Student: The site I'm looking at mixes lysines, acidic side chains and a few aromatic or greasy ones across helices and loops. An antibody has to match charge with opposite charge there and still find something to pack against. The target is RsmG from Candidatus Pelagibacteraceae, an enzyme that methylates 16S ribosomal RNA, and the chain shown may be only one domain of it.
Target sequence: MQKEEVLQILKKKIGFSYNSVDKLEIYHDFLIKSNKKYNLISKNTEKNIWHRHILDSAQLLLFINLKSKTVIVDLGTGAGFPGLVLAIYGDSIPFHVKLYEKSPVKRAFLREIIKKLTLKKC
Starting antibody, heavy-chain then light-chain variable domain: VH: EVQLVESGGGLVQPGGSLRLSCAASGFTVSDDYIHWVRQAPGKGLEWVAYIWSGYGVTSYADSVKGRFTISADTSKNTAYLQMNSLRAEDTAVYYCARTSYDGDSPNGMDYWGQGTLVTVSS VL: DIQMTQSPSSLSASVGDRVTITCRASQSIDNHLAWYQQKPGKAPKLLIYSASSLQSGVPSRFSGSGSGTDFTLTISSLQPEDFATYYCQQLKSVPLTFGQGTKVEIK

In silico complex, binder last:
Amino acid sequence: MQKEEVLQILKKKIGFSYNSVDKLEIYHDFLIKSNKKYNLISKNTEKNIWHRHILDSAQLLLFINLKSKTVIVDLGTGAGFPGLVLAIYGDSIPFHVKLYEKSPVKRAFLREIIKKLTLKKC
Amino acid sequence: EVQLVESGGGLVQPGGSLRLSCAASGFTVSDDYIHWVRQAPGKGLEWVAYIWSGYGVTSYADSVKGRFTISADTSKNTAYLQMNSLRAEDTAVYYCARTSYDGDSPNGMDYWGQGTLVTVSS
Amino acid sequence: DIQMTQSPSSLSASVGDRVTITCRASQSIDNHLAWYQQKPGKAPKLLIYSASSLQSGVPSRFSGSGSGTDFTLTISSLQPEDFATYYCQQLKSVPLTFGQGTKVEIK
């Protein structure tokens, strides 16, 4: 599935705002850049980040009833899937995402992207 | 205190070019969205473009795509709107405005400049 | 594109009246709706963000309500300084469209 098709689904079917879509693009670009150093995702799935990682994570929103006091826990989040995608969607909704990751390298990536996108509810 | 000051408006013939400036103070231009919004005489508000210059993200209204280019110079803390191939319907007061992202989702244009008049006339 | 339709286009009211302006989106914008006030010769001023949140420094007689497609700006007791044109804007998706405006005149 092409990036443009993924973006249409994110905007029109799932309901990402313009700002959240911009944050997803920044996350995607930073993940590709960081993957050159740290092998955060496989090189084969790097070609398909929009479909295989971002859209797959975002589809959970079709089945979740997010409320203002909801806390989502993402155990073993790796490169931030699904937890960061959900946090980017919910930036305007006062719910929280907790990310757990054992790898120090992956935790450093997660801290940097959370700071870069100013994600206050992670 | 946050301020935005537009300059560069004037009288121009159809097909001509102008560059508008939006000088910002009290915040760093690359941290927020900077928008251009125009208002034709006696008419309502029309969104034109935005830039999130810290990440090189831009967007344009269809009526100006290919003719207008938004940019920023972080060393001068200034955003620009390069307007080419100007038409009579581009005649308007042009405002710059910001959308602040400070812990809440971007949700309104909280600071506006005073506006600069562009007149496109034979 | 998301179209924003305001009602009424204009109204006249007396000081002290309750004034209600509506804004309808052509598709759901959740709570991504702002209200602005504009006086002649001046830039717009943000009144309400996120459909119902009052901007700092705006008098409490202004309030916003609604979500999805139908939104309302209310002025509980109209004051002489409230003579202006009012605009809604959706901030859900580009283009970030405005309503056509509502002119409020004081009798």
């Amino acid at each position: 599935m092409q990036k443009e098709e993924v973006l249409q689904i994110l905007k029109k079917k799932i309901g990402f705002s313009y700002n959240s879509v911009d944050k997803l693009e920044i996350y995607h670009d930073f993940l590709i850049k960081s993957n050159k150093k740290y092998n955060l995702i496989s090189k084969n799935t790097e070609k398909n980040i929009w479909h295989r990682h971002i859209l797959d994570s975002a589809q959970l929103l079709l089945f979740i009833n997010l409320k203002s006091k909801t806390v989502i826990v993402d155990l073993g989040t790796g490169a931030g899937f699904p937890g960061l995608v959900l946090a980017i969607y919910g930036d305007s909704i006062p719910f929280h995402v907790k990310l757990y990751e054992k790898s120090p390298v992956k935790r450093a990536f997660l801290r940097e992207i959370i700071k870069k996108l100013t994600l206050k509810k992670c | 205190e946050v301020q935005l000051v537009e300059s560069g408006g004037g009288l121009v013939q159809p097909g001509g070019s102008l560059r508008l400036s939006c000088a910002a103070s009290g915040f760093t231009v690359s941290d927020d969205y900077i928008h251009w919004v125009r208002q034709a005489p006696g008419k309502g508000l029309e969104w034109v473009a935005y830039i999130w210059s810290g990440y090189g993200v831009t967007s344009y209204a269809d009526s100006v795509k290919g003719r207008f280019t938004i940019s920023a110079d972080t060393s001068k803390n200034t955003a620009y709107l390069q307007m080419n191939s100007l038409r009579a319907e581009d005649t308007a007061v042009y405002y710059c405005a910001r959308t602040s992202y400070d812990g809440d989702s971007p949700n309104g244009m909280d600071y506006w400049g005073q506006g600069t008049l562009v007149t496109v006339s034979s | 594109d998301i179209q924003m339709t305001q009602s009424p286009s204009s109204l006249s009211a007396s000081v002290g009246d309750r004034v209600t302006i509506t804004c309808r989106a052509s598709q759901s914008i959740d709570n991504h709706l702002a209200w602005y006030q504009q006086k002649p010769g001046k830039a717009p001023k943000l009144l309400i963000y996120s459909a119902s949140s009052l901007q700092s420094g705006v008098p409490s007689r202004f309030s916003g309500s609604g979500s999805g497609t139908d939104f309302t700006l209310t002025i509980s007791s109209l004051q002489p300084e409230d003579f202006a044109t009012y605009y809604c804007q959706q901030l859900k998706s580009v283009p970030l469209t405005f309503g056509q405006g509502t002119k409020v005149e004081i009798k």
What holds the two together at the outset?

Tutor: Everything here, poses and rankings alike, is computed from predicted structures judged at the binding interface, not measured, so whether any design really binds is unknown. Residues are numbered sequentially along each chain. In the starting model, heavy-chain Y33 and Y50 pack on target Y18 and hydrogen-bond to target D22, with Y33 also bonding to target N19. Heavy-chain W52 lies against target D22, K23 and I26, and heavy-chain Y55 against target I26 and K116. On the light chain, K92 reaches the target loop at G15 and S17, while L96 packs on target Y18.

Student: Step 1 is light-chain S93Y, in CDR-L3. Rank it against the starting design: which binds the target more strongly?

Tutor: The variant is predicted to be stronger, so it becomes the running best. S93 makes only slight contact with target Y18. Y93 packs on target K11 and hydrogen-bonds to its backbone, and neighbouring light-chain V94 now packs on target Y18. A likely reason is size: tyrosine offers a broad ring and a polar group where serine is too short to do much.

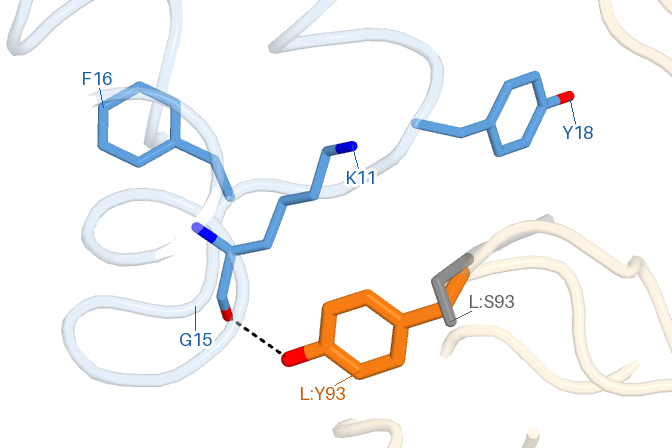
Light-chain S93Y, with the old side chain in gray, the new one in orange and target residues K11, G15, F16 and Y18 in blue. Throughout, dashed lines are the polar contacts of just the one model drawn; the text counts only contacts that most of the models share.

Student: Step 2 joins two heavy-chain swaps, Y33I in CDR-H1 and Y55P in CDR-H2. Do they leave the binder binding better or worse than the running best?

Tutor: Far worse, by prediction, so the running best stays. Y33 had packed on target Y18, N19 and D22 and hydrogen-bonded to the last two; Y55 had packed on target I26 and K116 and bonded to the backbone of K116. The model can't place the variant reliably, so it shows no replacement contacts. Both swaps remove an aromatic ring and its hydroxyl, which probably hurts, but this step can't divide the blame.

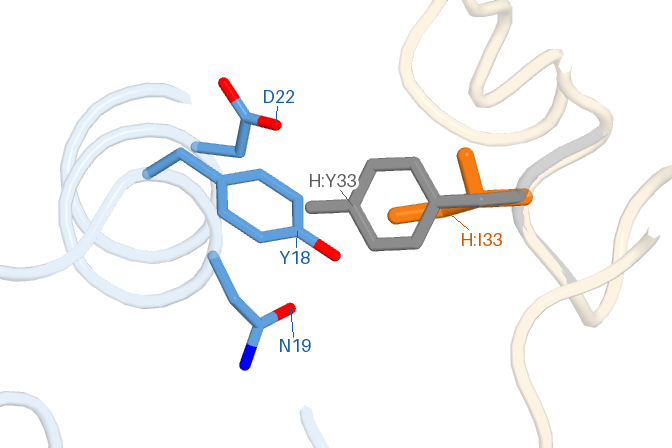
Heavy-chain Y33I, laid onto the earlier design's pose, with target residues Y18, N19 and D22.

Student: Step 3 is another pair: heavy-chain D102E in CDR-H3 and light-chain K92L in CDR-L3. Does it make the binder stickier to the target?

Tutor: No, much less sticky, according to the model, and the running best is kept. D102 had formed a salt bridge with target K120. K92 had packed on target G15 and S17, hydrogen-bonded to the backbone of G15, and shared a backbone-to-backbone bond with target Y18. The variant has no dependable pose. D102E keeps the negative charge while K92L discards a positive one, so the leucine is the more suspect, though the pair alone can't prove it.

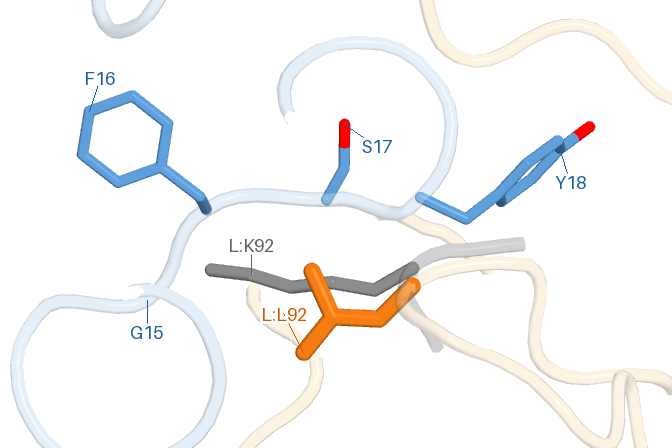
Light-chain K92L from the paired swap, with target residues G15, F16, S17 and Y18.

Student: Then step 4 tries light-chain K92L alone. Rank it against the running best.

Tutor: The running best is predicted to bind far more strongly, and it stands. L92 still packs on target S17 and keeps the backbone bond with target Y18, but the contacts with G15 are gone. Light-chain V94 also loses its packing on target Y18, while heavy-chain V57 gains some on target I26. Leucine has no polar end to replace lysine's hydrogen bond, which likely matters here. So K92L is damaging by itself; what D102E does remains unknown.

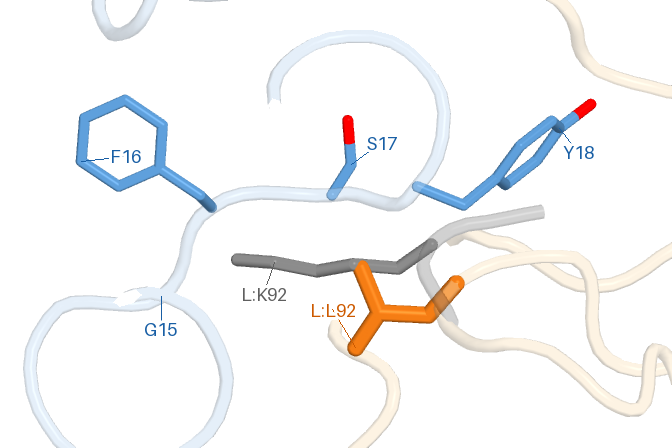
Light-chain K92L as a single swap, with target residues G15, F16, S17 and Y18.

Student: Step 5 is heavy-chain Y33L, in CDR-H1. Better or worse than the running best?

Tutor: Far worse, the prediction says, so nothing is carried forward. Y33's packing on target Y18, N19 and D22, and its hydrogen bonds to N19 and D22, have no reliable counterpart in the variant. Leucine is greasy but has neither ring nor hydroxyl, a plausible reason for the loss. It also makes Y33I a credible contributor to step 2.

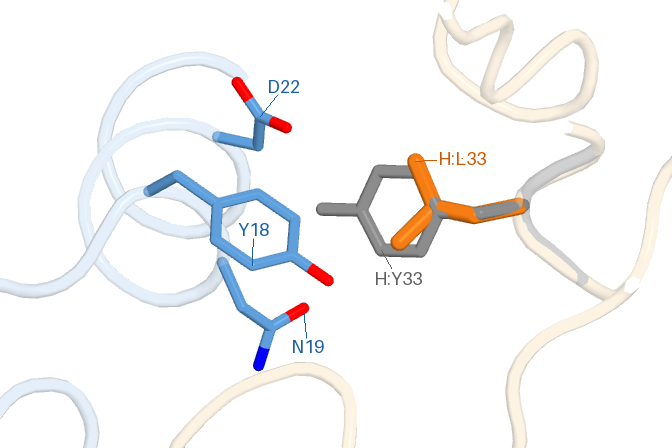
Heavy-chain Y33L, laid onto the earlier design's pose, with target residues Y18, N19 and D22.

Student: Step 6 is heavy-chain V57K, in CDR-H2. Is the binder stickier with it?

Tutor: Yes, stickier, in the model's ranking, and this is the new running best. V57 packs on target D22; K57 does too, and adds a salt bridge with target E25. Elsewhere, heavy-chain D104 starts packing on target K120, while Y33 loses its packing on D22. The probable gain is a positive charge placed among target acids, where valine could offer none.

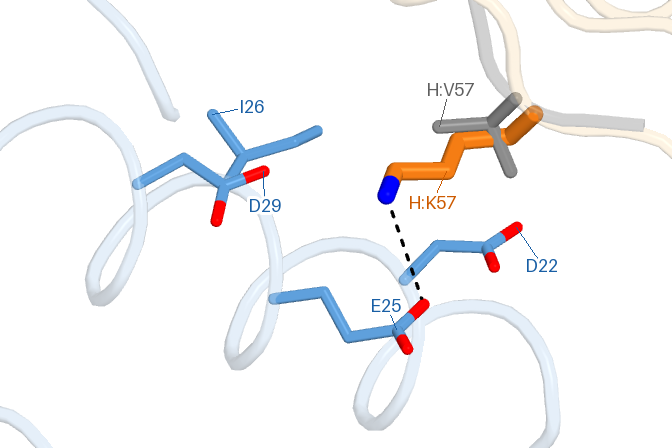
Heavy-chain V57K, with target residues D22, E25, I26 and D29.

Student: Step 7 pairs heavy-chain Y101R, in CDR-H3, with light-chain D30R, in CDR-L1. Which is stronger, the variant or the running best?

Tutor: The variant, as predicted, and it becomes the running best. By this point neither Y101 nor D30 had a steady contact with the target. R30 now hydrogen-bonds to target Y89 and forms a salt bridge with target D91, whereas R101 sits near target K23, positive beside positive. The contacts make R30 the likelier source of the gain, but the swaps came together, so neither can be credited.

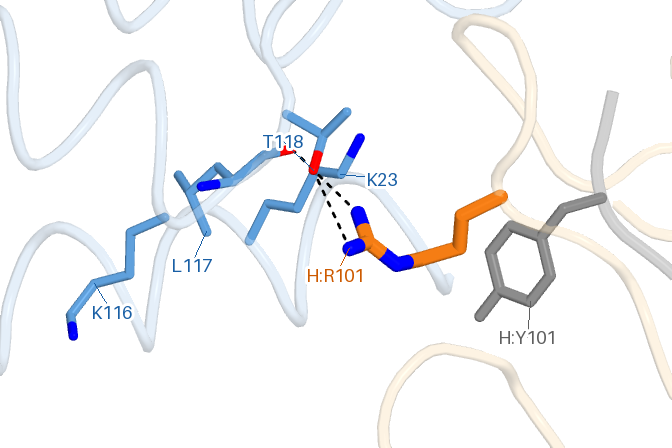
Heavy-chain Y101R, with target residues K23, K116, L117 and T118.

Student: Step 8 is heavy-chain G103D, in CDR-H3. Better or worse than the running best?

Tutor: Neither; predicted binding is about equal, and the running best is unchanged. G103 and D103 both make only marginal contact with target K120, so the new charge seems to find no firm partner. Around it, heavy-chain N107 gains a hydrogen bond to target S92, while light-chain N31 loses one there and heavy-chain D104 stops packing on target D91.

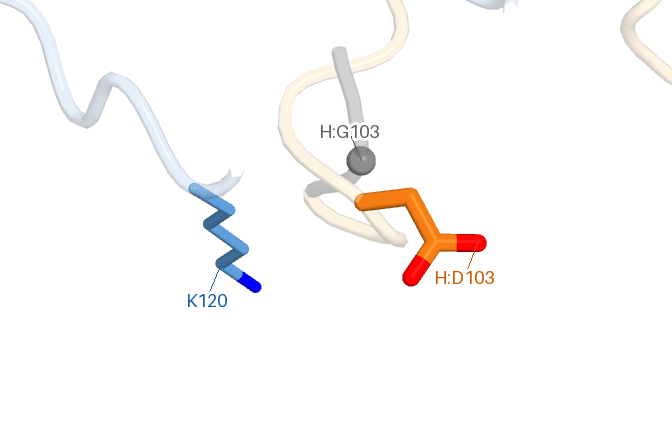
Heavy-chain G103D, with target residue K120.

Student: Step 9 is heavy-chain Y55D, in CDR-H2. Does it make the binder stickier?

Tutor: No, far less sticky, by the model's estimate, so the running best holds. Y55 packs on target I26 and hydrogen-bonds to the backbone of target K116; D55 has no trustworthy pose. Aspartate's negative charge might seem suited to a lysine, but it is small and has no ring to cover isoleucine, which may be the larger cost.

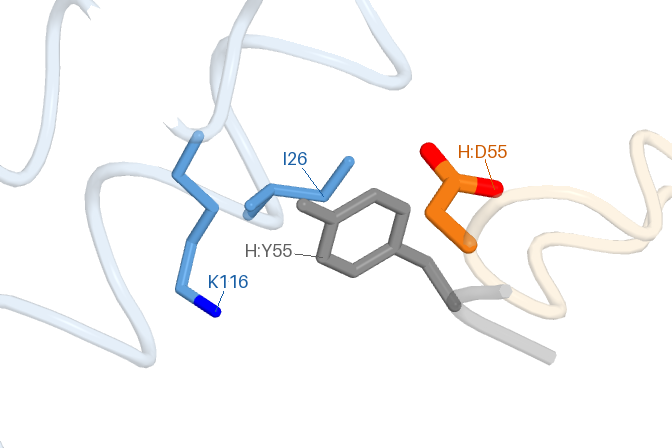
Heavy-chain Y55D, with target residues I26 and K116.

Student: Step 10 is heavy-chain K57V, which puts the original residue back. Rank it against the running best.

Tutor: The running best is predicted to be stronger, so K57 stays. V57 still packs on target D22, but the salt bridge with target E25 disappears. That mirrors step 6, and suggests the lysine's charge is useful in both backgrounds.

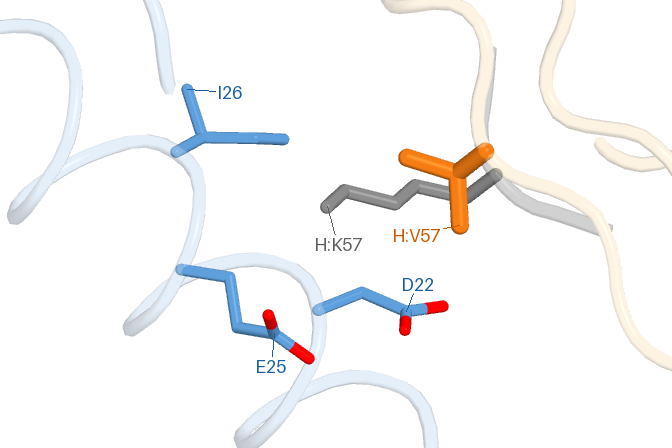
Heavy-chain K57V, with target residues D22, E25 and I26.

Student: Step 11 returns to position 55 with heavy-chain Y55N. Does binding get better or worse?

Tutor: Far worse, on the computed ranking, and the running best remains. The packing on target I26 and the bond to the K116 backbone have no reliable replacement. Asparagine is polar and uncharged, so charge alone can't explain the failures here; the missing ring is the simpler inference.

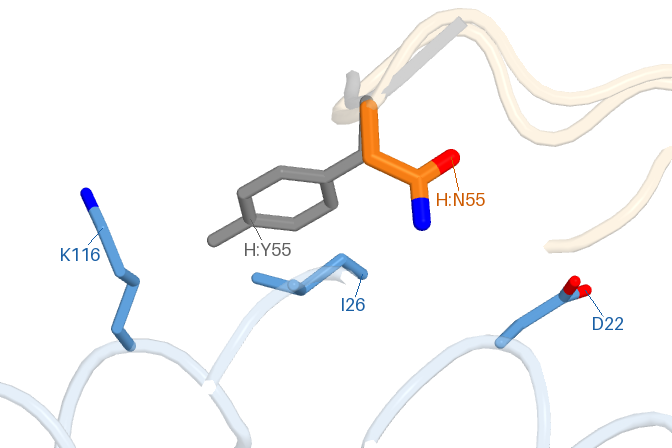
Heavy-chain Y55N, laid onto the earlier design's pose, with target residues D22, I26 and K116.

Student: Step 12 is heavy-chain Y55K. Is that one stickier than the running best?

Tutor: No, less sticky, the model predicts, though the drop is smaller than with aspartate or asparagine. The running best stays. K55 packs on target I26 and K116 and still bonds to the K116 backbone, so the listed contacts don't explain the loss. Lysine's long chain may preserve some of the packing without equalling an aromatic ring.

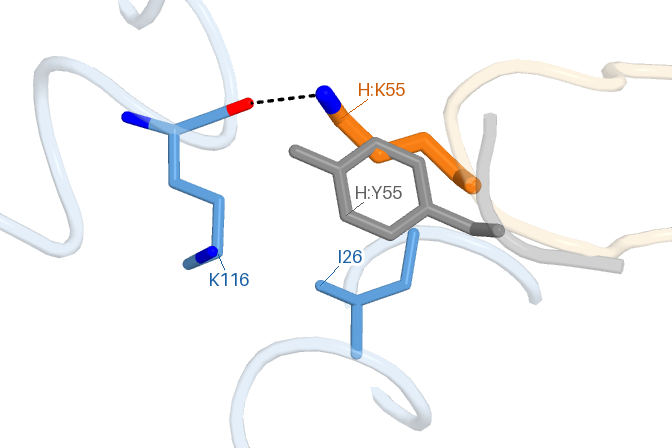
Heavy-chain Y55K, with target residues I26 and K116.

Student: Step 13 is light-chain S50G, in CDR-L2. Which is predicted to bind more strongly?

Tutor: Neither; they look equivalent in the model, and the running best is retained. Neither S50 nor G50 has a steady contact with the target, which fits the result. Heavy-chain D104 loses its packing on target D91, with no visible effect on the ranking.

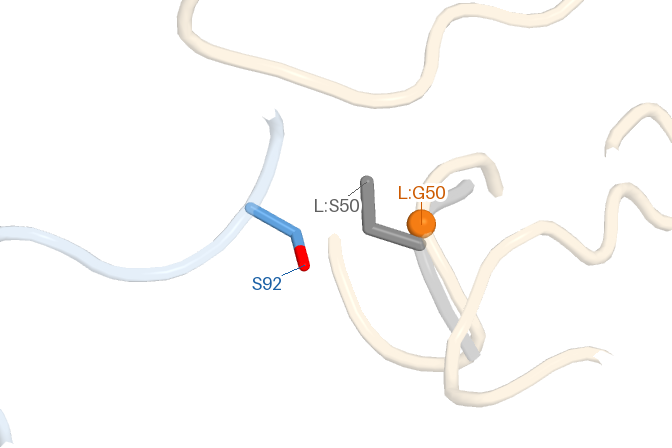
Light-chain S50G, with target residue S92.

Student: Step 14 is light-chain N31P, in CDR-L1. Better or worse than the running best?

Tutor: About equal, by prediction, so the running best is again unchanged. N31 hydrogen-bonds to target S92, while P31 packs on it instead. One modest contact seems to stand in for another.

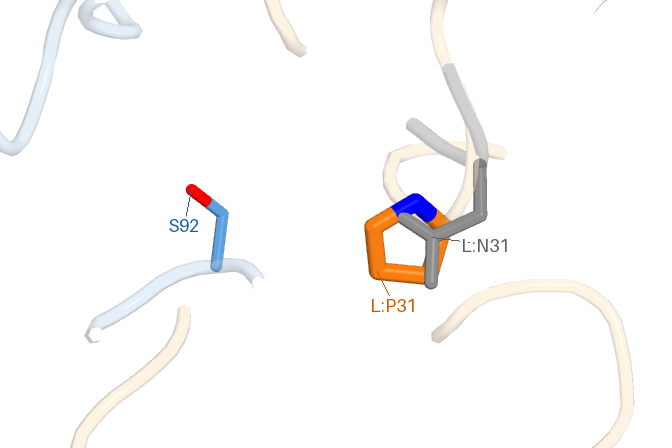
Light-chain N31P, with target residue S92.

Student: So which design finishes on top?

Tutor: The one from step 7, carrying light-chain S93Y and D30R with heavy-chain V57K and Y101R. It is predicted to be far better than the start, though its modelled interface earns only moderate confidence.
Final antibody, heavy-chain then light-chain variable domain: VH: EVQLVESGGGLVQPGGSLRLSCAASGFTVSDDYIHWVRQAPGKGLEWVAYIWSGYGKTSYADSVKGRFTISADTSKNTAYLQMNSLRAEDTAVYYCARTSRDGDSPNGMDYWGQGTLVTVSS VL: DIQMTQSPSSLSASVGDRVTITCRASQSIRNHLAWYQQKPGKAPKLLIYSASSLQSGVPSRFSGSGSGTDFTLTISSLQPEDFATYYCQQLKYVPLTFGQGTKVEIK

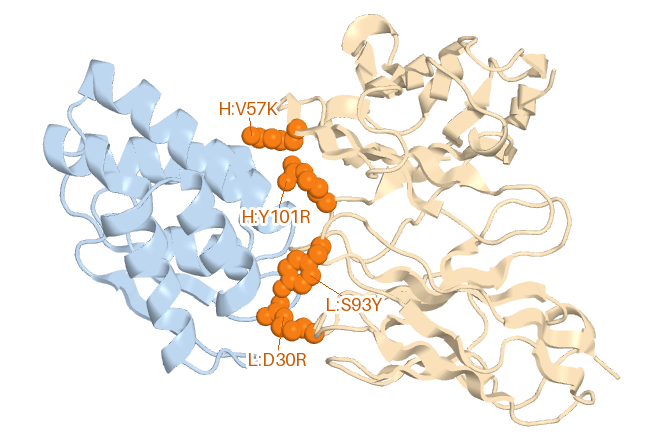
The whole final complex, target in pale blue and binder in pale orange, with side chains that differ from the start as orange spheres.

Student: What does this target want from a binder, then?

Tutor: The predictions favor tyrosine at heavy-chain 33, facing target Y18, N19 and D22, and at heavy-chain 55, over target I26 and K116. Every replacement tried at either position ranks lower, so avoid trading those rings for aliphatic, small or charged side chains. They favor lysine at light-chain 92, reaching the G15 loop, where leucine fails even alone. At heavy-chain 57 they favor lysine, close to target D22 and E25, a preference seen in both directions. Tyrosine at light-chain 93, on target K11, has one favorable comparison behind it.

Some lessons stay open. Arginine at light-chain 30 pairs sensibly with target D91, but it was tested only alongside heavy-chain R101, which sits near a target lysine. Heavy-chain D102 bridges target K120, yet its swap to glutamate was never separated from K92L. Heavy-chain Y50 and W52 make substantial modelled contacts but were never varied. Heavy-chain 103 and light-chain 31 and 50 look tolerant of the single swaps tried, so they offer freedom rather than grip. Overall, the predictions favor keeping the aromatic core and placing positive charge beside the target's acids.